# Fitting an antibody to a recombinase surface

The binder covered two helical stretches and their neighbouring loops on a resolvase/invertase-type recombinase catalytic domain-containing protein from Kribbella. This surface mixed nonpolar side chains with polar groups and accessible backbone.

Target sequence: MNPADDLDEELFDDVTRPLLVGYIRRGLLSTEDEIAELETDMAVFARLEGYSMGYTYVEYSERTSAALEALVASIGNQENVAVVIPSPLHFLSTAGPLNLRQAFEQATGARVHLLAL

Starting antibody Fv: VH: EVQLQQSGAELVKPGASVKLSCKASGYTSSAQRIYWVKQRPGQGPEWIGEIKVGTGKAKFNEKFKSKATLTVDKSSSTAYIQLSSLTSEDSAVYYCSSLIINFSEEGLSSYWGQGTTLTVSS VL: DVVMTQTPKFLLVSAGDRVTITCKASQSVNNNLAWYQQKPGQSPKLLIYYASNRKTGVPDRFTGSGYGTDFTFTISAVQAEDLAVYFCQQDNGYSITFGGGTKLEIK

A model of the two together, with the target as the first chain:
Amino acid sequence: MNPADDLDEELFDDVTRPLLVGYIRRGLLSTEDEIAELETDMAVFARLEGYSMGYTYVEYSERTSAALEALVASIGNQENVAVVIPSPLHFLSTAGPLNLRQAFEQATGARVHLLAL
Amino acid sequence: EVQLQQSGAELVKPGASVKLSCKASGYTSSAQRIYWVKQRPGQGPEWIGEIKVGTGKAKFNEKFKSKATLTVDKSSSTAYIQLSSLTSEDSAVYYCSSLIINFSEEGLSSYWGQGTTLTVSS
Amino acid sequence: DVVMTQTPKFLLVSAGDRVTITCKASQSVNNNLAWYQQKPGQSPKLLIYYASNRKTGVPDRFTGSGYGTDFTFTISAVQAEDLAVYFCQQDNGYSITFGGGTKLEIK
């Protein structure tokens, strides 16, 4: 989303920033403090790209995708929602490397952004 | 375990309207999108449009914008297509379909209903 | 809209033959290309997604390749049970379009 385009929409329509939700796989991080750092980075990304920052889902389990499933459920009622992840590694499937980012976008219609692109 | 069950065959007269249903069971999600596809005998399928279960927001193939209306009942996970001003060109099998993320296996699965045959006969 | 041109429309082959089916897109779809099998009287079944990824449970004789505009689907040694119509499908996020289909019959 182009910030200039968002500004044009705001000048005409007085409210609707799209929602951005975050997802982090804890097991890819060295310390718990990195979560807070990433949440800060996600909030900055949201402001720069014209989003309203929402909840950040953290996946603590190495064997399941419960937090990702909760994220999917949370965005189902949202018309203008996108997801942000720190890097592609956070979206790897539990069964092996699959381009889960592509599958997620295709199945849900929600765009997945990467931090630091 | 995911199933898409469609309503039964329809025989209707030209100029009428018809409403077909597609009920999702097993895994259901408000983020799920239900696609509708038209297939005439001996021809490739045509995408009509899709609807997101949680929001009821629909997107259409431009060819079908004036022909089809998509709705959904979230409480029953049932999607509907209404086809208006029917002609013999609308005689086809209509499928609903959905792409589901399977996080524990391969990631992406495609499920299709059994199809509903619509016959428009003068 | 992206037009998918699928060839050939019909194949009559013997068991054990190699089958090759192509789809050409009118503009790039990257790897957003799937191949479906539809047996007589049945709903379509996904065989291959993202141009080359075989769906779990699909036999190794079915393969897909390609990127951008040119895609190929191959059955390395056809079996009698492979009698079906095969078609490609693109999904570029804006629209979904299908190839016209290839009817495969076995002598």

All structures and binding effects here were computed, not measured. The prefixes H: and L: mark the binder's heavy and light chains, target residues have no prefix, and numbering is sequential along each chain. Each design was built on, and compared with, the best so far, called the incumbent.

## 1. H:S29K, H:F103L and H:L108M

H:S29 grazed V72. In CDR-H3, H:F103 lay against S65, L68, E69 and L100, and H:L108 against A103. The computed guess was that these replacements weakened binding, so the incumbent stayed.

No reliable pose emerged. Losing the broad aromatic ring may have mattered, but its effect was not isolated.

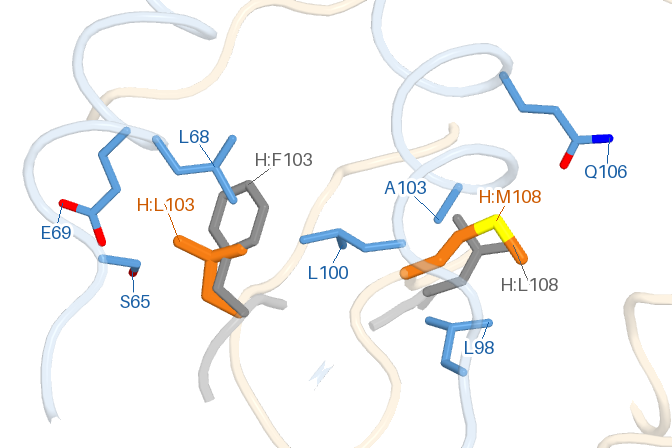
H:F103L and H:L108M with S65, L68, E69, L100 and A103; old side chains are gray, new ones orange and target residues blue. Each close-up shows one of several predicted models, with close polar atoms joined by dashes; the discussion ignores those that don't recur across predictions.

## 2. H:S29T, H:K57L and H:E105L

H:K57 rested against E79, while H:S29 brushed V72 and H:E105 brushed A95. The predicted call was no real difference, and nothing was carried forward.

The new residues kept the same partners, suggesting that neither charge was essential.

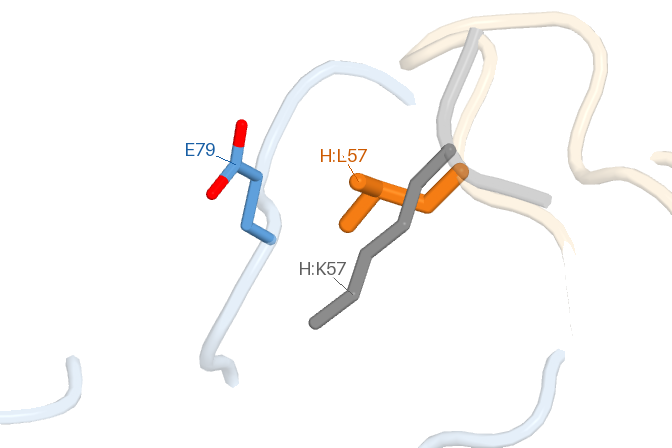
H:K57L beside E79.

## 3. H:R33F

In CDR-H1, H:R33 touched T108 and hydrogen-bonded to the backbone of Q106 and A107. Following this replacement, the target was predicted to be bound better than by the incumbent, and H:R33F was kept.

The ring lay against T108 and G109. Elsewhere, H:Q32 gained contact with V72 and T108 and H:E106 bonded to S93, while H:S30 left G76 and L:D91 lost its bond to Q106. A flat, nonpolar face probably suited this helix end better than a flexible, charged side chain.

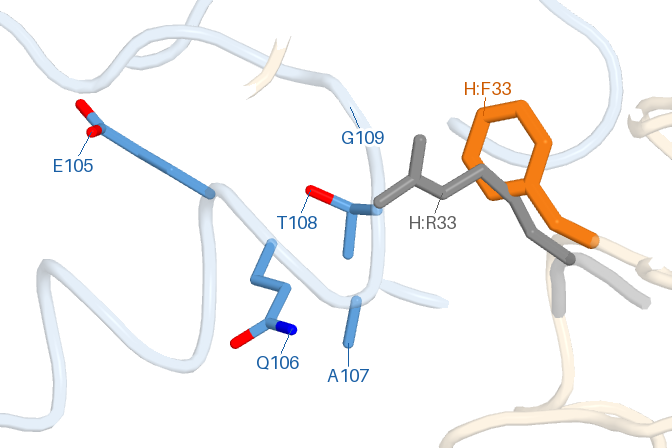
H:R33F with Q106, A107, T108 and G109.

## 4. H:I100V

H:I100, in CDR-H3, had no steady target partner. When the binder took on valine, its predicted engagement was roughly preserved, and the incumbent remained.

Valine also lacked a partner, which probably made the lost methyl group unimportant. H:E106 gained a bond to the T94 backbone without evident benefit.

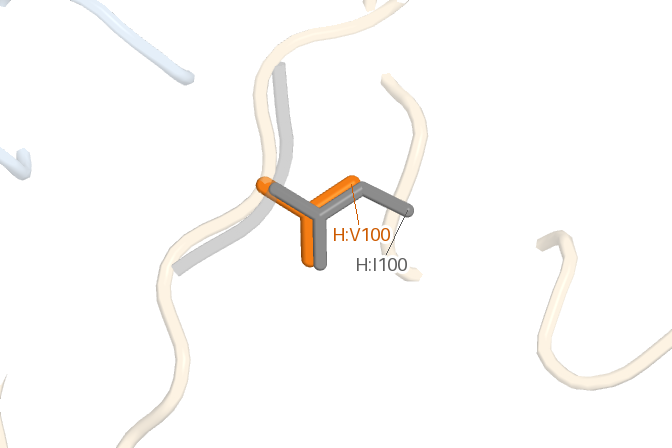
H:I100V, with no target residue near enough to draw.

## 5. H:T28I, H:A31S and H:Q32Y

In the incumbent's CDR-H1, H:T28 and H:A31 made no lasting contact, while H:Q32 touched T108 and bonded to the backbone of V72 and G76. With these replacements made, the binder was expected to bind better, and all were retained.

H:Y32 spanned V72, A107 and T108, and H:S31 took over the backbone bonds. H:K52 shifted its bonding from I75 and Q78 to T108, and the lost H:S30 and L:D91 contacts returned. Aromatic cover with preserved hydrogen bonding plausibly helped, although the credit belonged to the set.

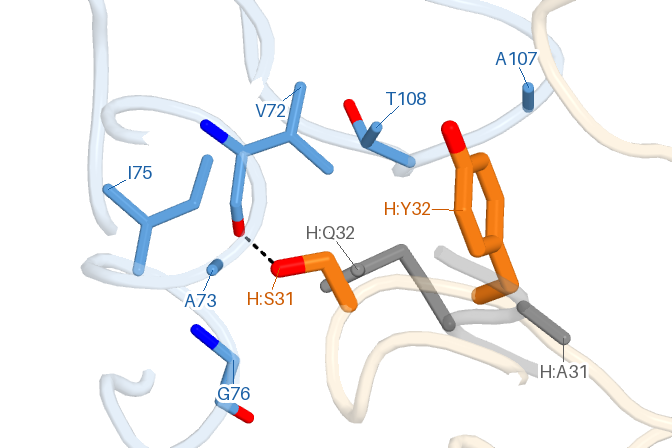
H:Q32Y and H:A31S with V72, G76, A107 and T108.

## 6. H:S30L, L:Y49V and L:Y50T

H:S30 touched G76, and framework residue L:Y49 touched L98. In CDR-L2, L:Y50 covered L98 and both touched and hydrogen-bonded to Q102, A103 and Q106. Introducing these replacements lowered predicted binding sharply, and they were dropped.

The variant had no dependable pose. Threonine was probably too short to reproduce the L:Y50 network, though the other changes could have contributed.

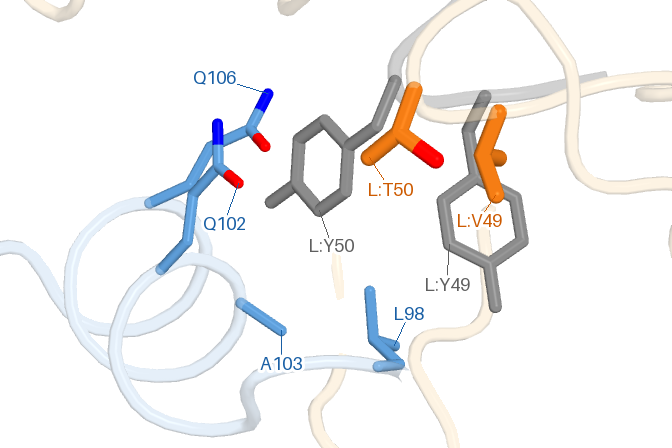
L:Y50T and L:Y49V laid onto the earlier pose, with L98, Q102, A103 and Q106.

## 7. H:S29F

H:S29, in CDR-H1, only skimmed V72 and A73. The computed expectation was that phenylalanine strengthened binding, and this design became the incumbent.

The ring itself found no steady partner. However, H:I28 now met A73, H:I101 met A103 and H:F103 met V72, while H:K52 lost its T108 bond and H:T55 left N77. The effect may have been indirect, through loop shape.

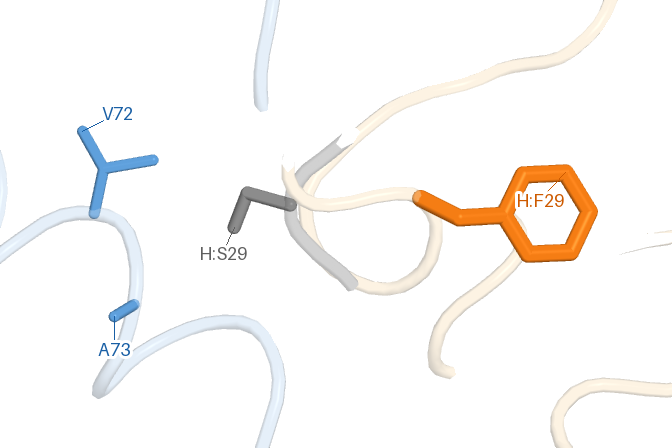
H:S29F with V72 and A73.

## 8. H:L99P, H:E105Y and L:Y49L

In CDR-H3, H:L99 leaned on Q106 and H:E105 grazed S93 and A95; L:Y49 touched L98. The predicted call was much worse binding, so the incumbent stood.

The binder adopted another pose, with H:P99 against R63 and T64, L:L49 against A66 and E69, and H:Y105 unengaged. Proline restricts the backbone and may have distorted the loop, but it was not tested alone.

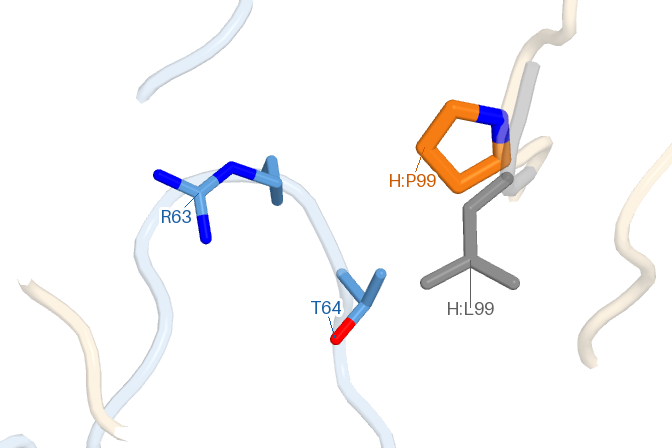
H:L99P with R63 and T64, the old binder laid onto the new pose.

## 9. L:N53Q

L:N53, in CDR-L2, just reached L98. After this replacement, the target was predicted to be bound about as well as by the incumbent, which stayed.

The longer amide settled against L98 and H:E106 bonded to S65, while H:I101 left A103. These changes apparently cancelled or counted for little.

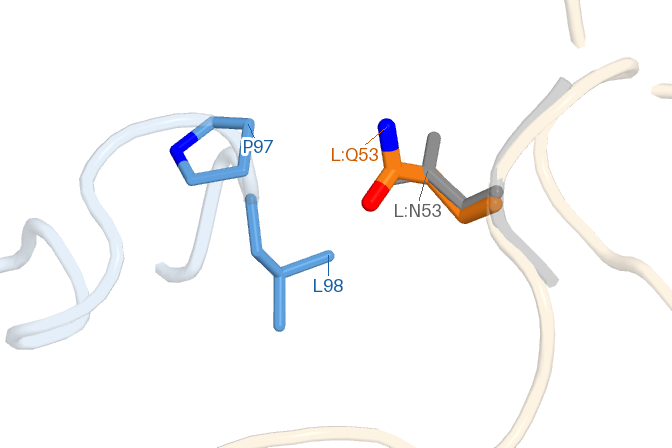
L:N53Q with P97 and L98.

## 10. H:S31G, H:E106G and L:Y94S

H:S31 bonded to the backbone of V72 and G76, and H:E106 touched S93 and bonded to T94. L:Y94, in CDR-L3, had no stable contact. With these replacements aboard, the binder's modelled engagement was largely preserved, and none was adopted.

Both glycines made only glancing contacts. H:I28 gained E69, while H:S30 lost G76 and H:F103 lost V72. The removed hydrogen bonds may have been worth little, since water competes for such partners.

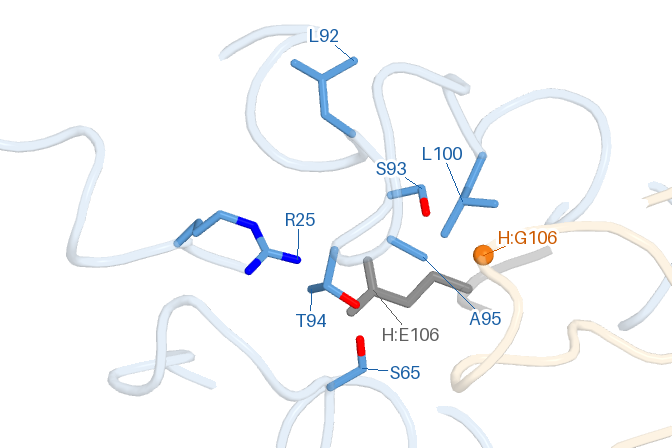
H:E106G with S93, T94, A95 and L100.

## 11. H:F33S

H:F33 covered A107, T108 and G109. With serine there, the binder was predicted to bind far worse, so phenylalanine stayed.

Serine scarcely reached A107, and H:S30, H:Y32 and H:I101 lost contact with G76, T108 and A103, respectively. Together with design 3, this suggested that the ring both covered the helix end and steadied nearby contacts.

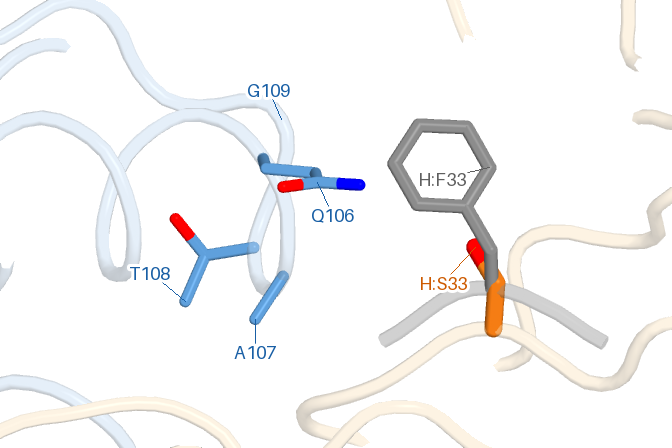
H:F33S with Q106, A107, T108 and G109.

## 12. H:N102D, H:E106Y and H:S109A

Of these CDR-H3 residues, only H:E106 consistently met the target, at S93 and T94. Introducing the replacements raised predicted binding, and all were carried forward.

H:Y106 lay against F91, L92, S93 and L100, while H:D102 and H:A109 remained unengaged. H:I101 lost A103 and A107, and L:Y49 lost L98. Tyrosine plausibly suited this mostly hydrophobic patch, which glutamate and glycine had left largely unused, although its companions may have helped shape the loop.

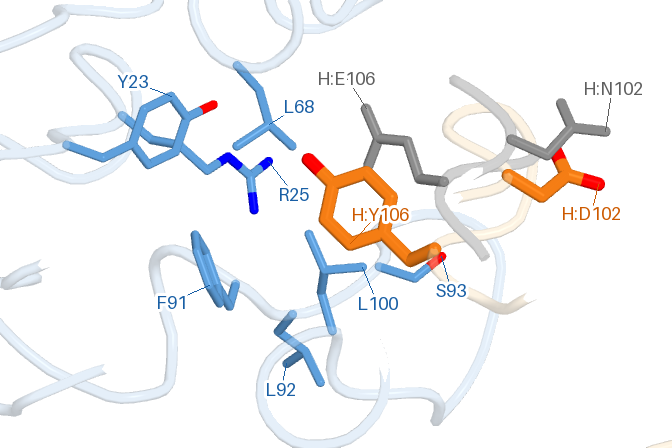
H:E106Y and H:N102D with F91, L92, S93 and L100.

## 13. H:S31F, H:Y35K and L:Y50H

H:S31 bonded to the V72 backbone, H:Y35 brushed Q106, and L:Y50 engaged Q102, A103 and Q106. The computed estimate was that this set greatly weakened binding, and it was discarded.

H:F31 touched V72 without the bond, H:Y32 lost V72, H:S30 lost G76, and H:K35 had no steady partner. L:H50 still bonded to Q106 but no longer to the Q102 and A103 backbone. Crowding in CDR-H1, the shorter ring or the new charge could each have contributed.

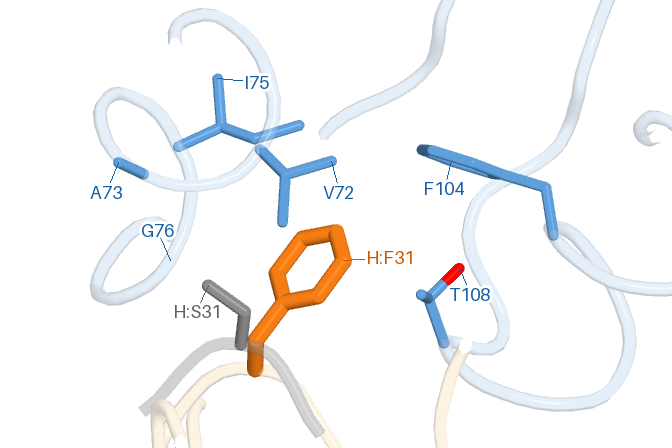
H:S31F with V72, A73, G76 and T108.

## 14. H:Y32T, H:F103R and L:D91Y

H:Y32 spanned V72, A107 and T108, H:F103 covered S65, L68, E69 and V72, and L:D91 grazed Q106. The predicted call was far worse binding, leaving the incumbent in place.

No trustworthy pose was available to explain this. Removing the aromatic cover around V72 was a plausible cause.

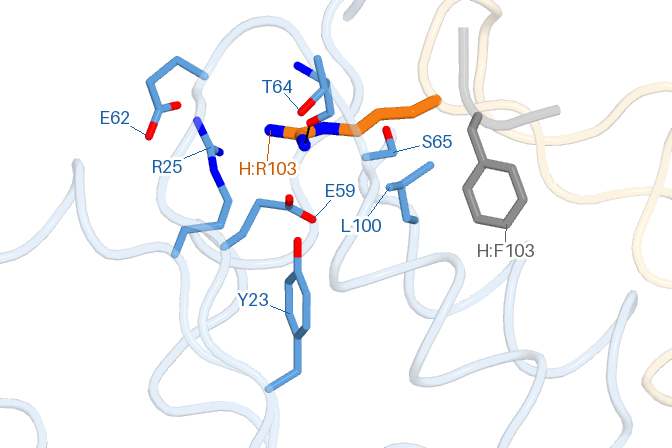
H:F103R with Y23, R25, S65 and L100.

## 15. H:S31F, H:G107K and H:L108F

H:S31 bonded to the V72 backbone. In CDR-H3, H:G107 skimmed L100 and A103, and H:L108 rested on A103. Following these replacements, the target was predicted to be bound much less well than by the incumbent, which remained.

The pose changed, placing H:F31 at A95, H:K107 at E69, and H:F108 at S65 and E69. Every replacement added bulk, perhaps more than the earlier fit allowed.

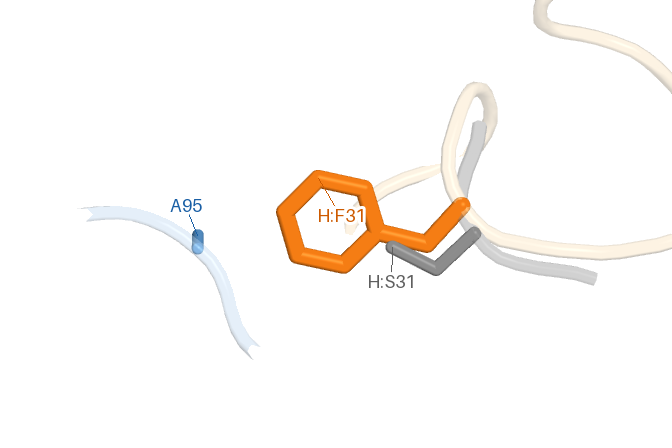
H:S31F with A95, the old binder laid onto the new pose.

## What this target wanted

Design 12 was the overall best, with predicted binding far better than at the start and a confidently modelled interface. It carried H:T28I, H:S29F, H:A31S, H:Q32Y, H:R33F, H:N102D, H:E106Y and H:S109A.

Final sequence: VH: EVQLQQSGAELVKPGASVKLSCKASGYIFSSYFIYWVKQRPGQGPEWIGEIKVGTGKAKFNEKFKSKATLTVDKSSSTAYIQLSSLTSEDSAVYYCSSLIIDFSEYGLASYWGQGTTLTVSS VL: DVVMTQTPKFLLVSAGDRVTITCKASQSVNNNLAWYQQKPGQSPKLLIYYASNRKTGVPDRFTGSGYGTDFTFTISAVQAEDLAVYFCQQDNGYSITFGGGTKLEIK

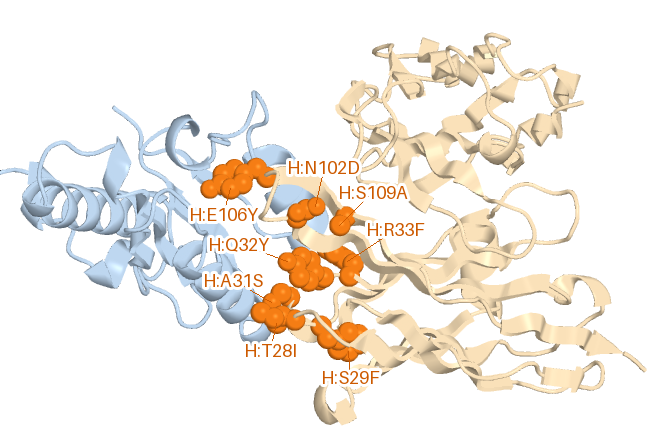
The final complex, with the target pale blue, the binder pale orange and side chains that differ from the start as orange spheres.

The predictions favored aromatic rings across the interface: H:Y32 between V72 and T108, H:F33 over A107 and G109, H:F103 along S65 to V72, and H:Y106 against F91, L92 and L100. Of these, only H:F33 was tested alone. Phenylalanine was also favored at H:29, apparently indirectly.

Around the rings, the favored design kept a small residue at H:31 and aliphatic side chains at H:99, H:101 and H:108, against Q106, F104 and A103. L:N31 and L:N32 hydrogen-bonded to Q102, and L:Y50 to Q102, A103 and Q106.

The predictions argued most directly against shrinking H:F33 to serine. From combined replacements only, they also discouraged bulk at H:31, H:107 and H:108, proline at H:99, and replacing H:Y32, H:F103 or L:Y50.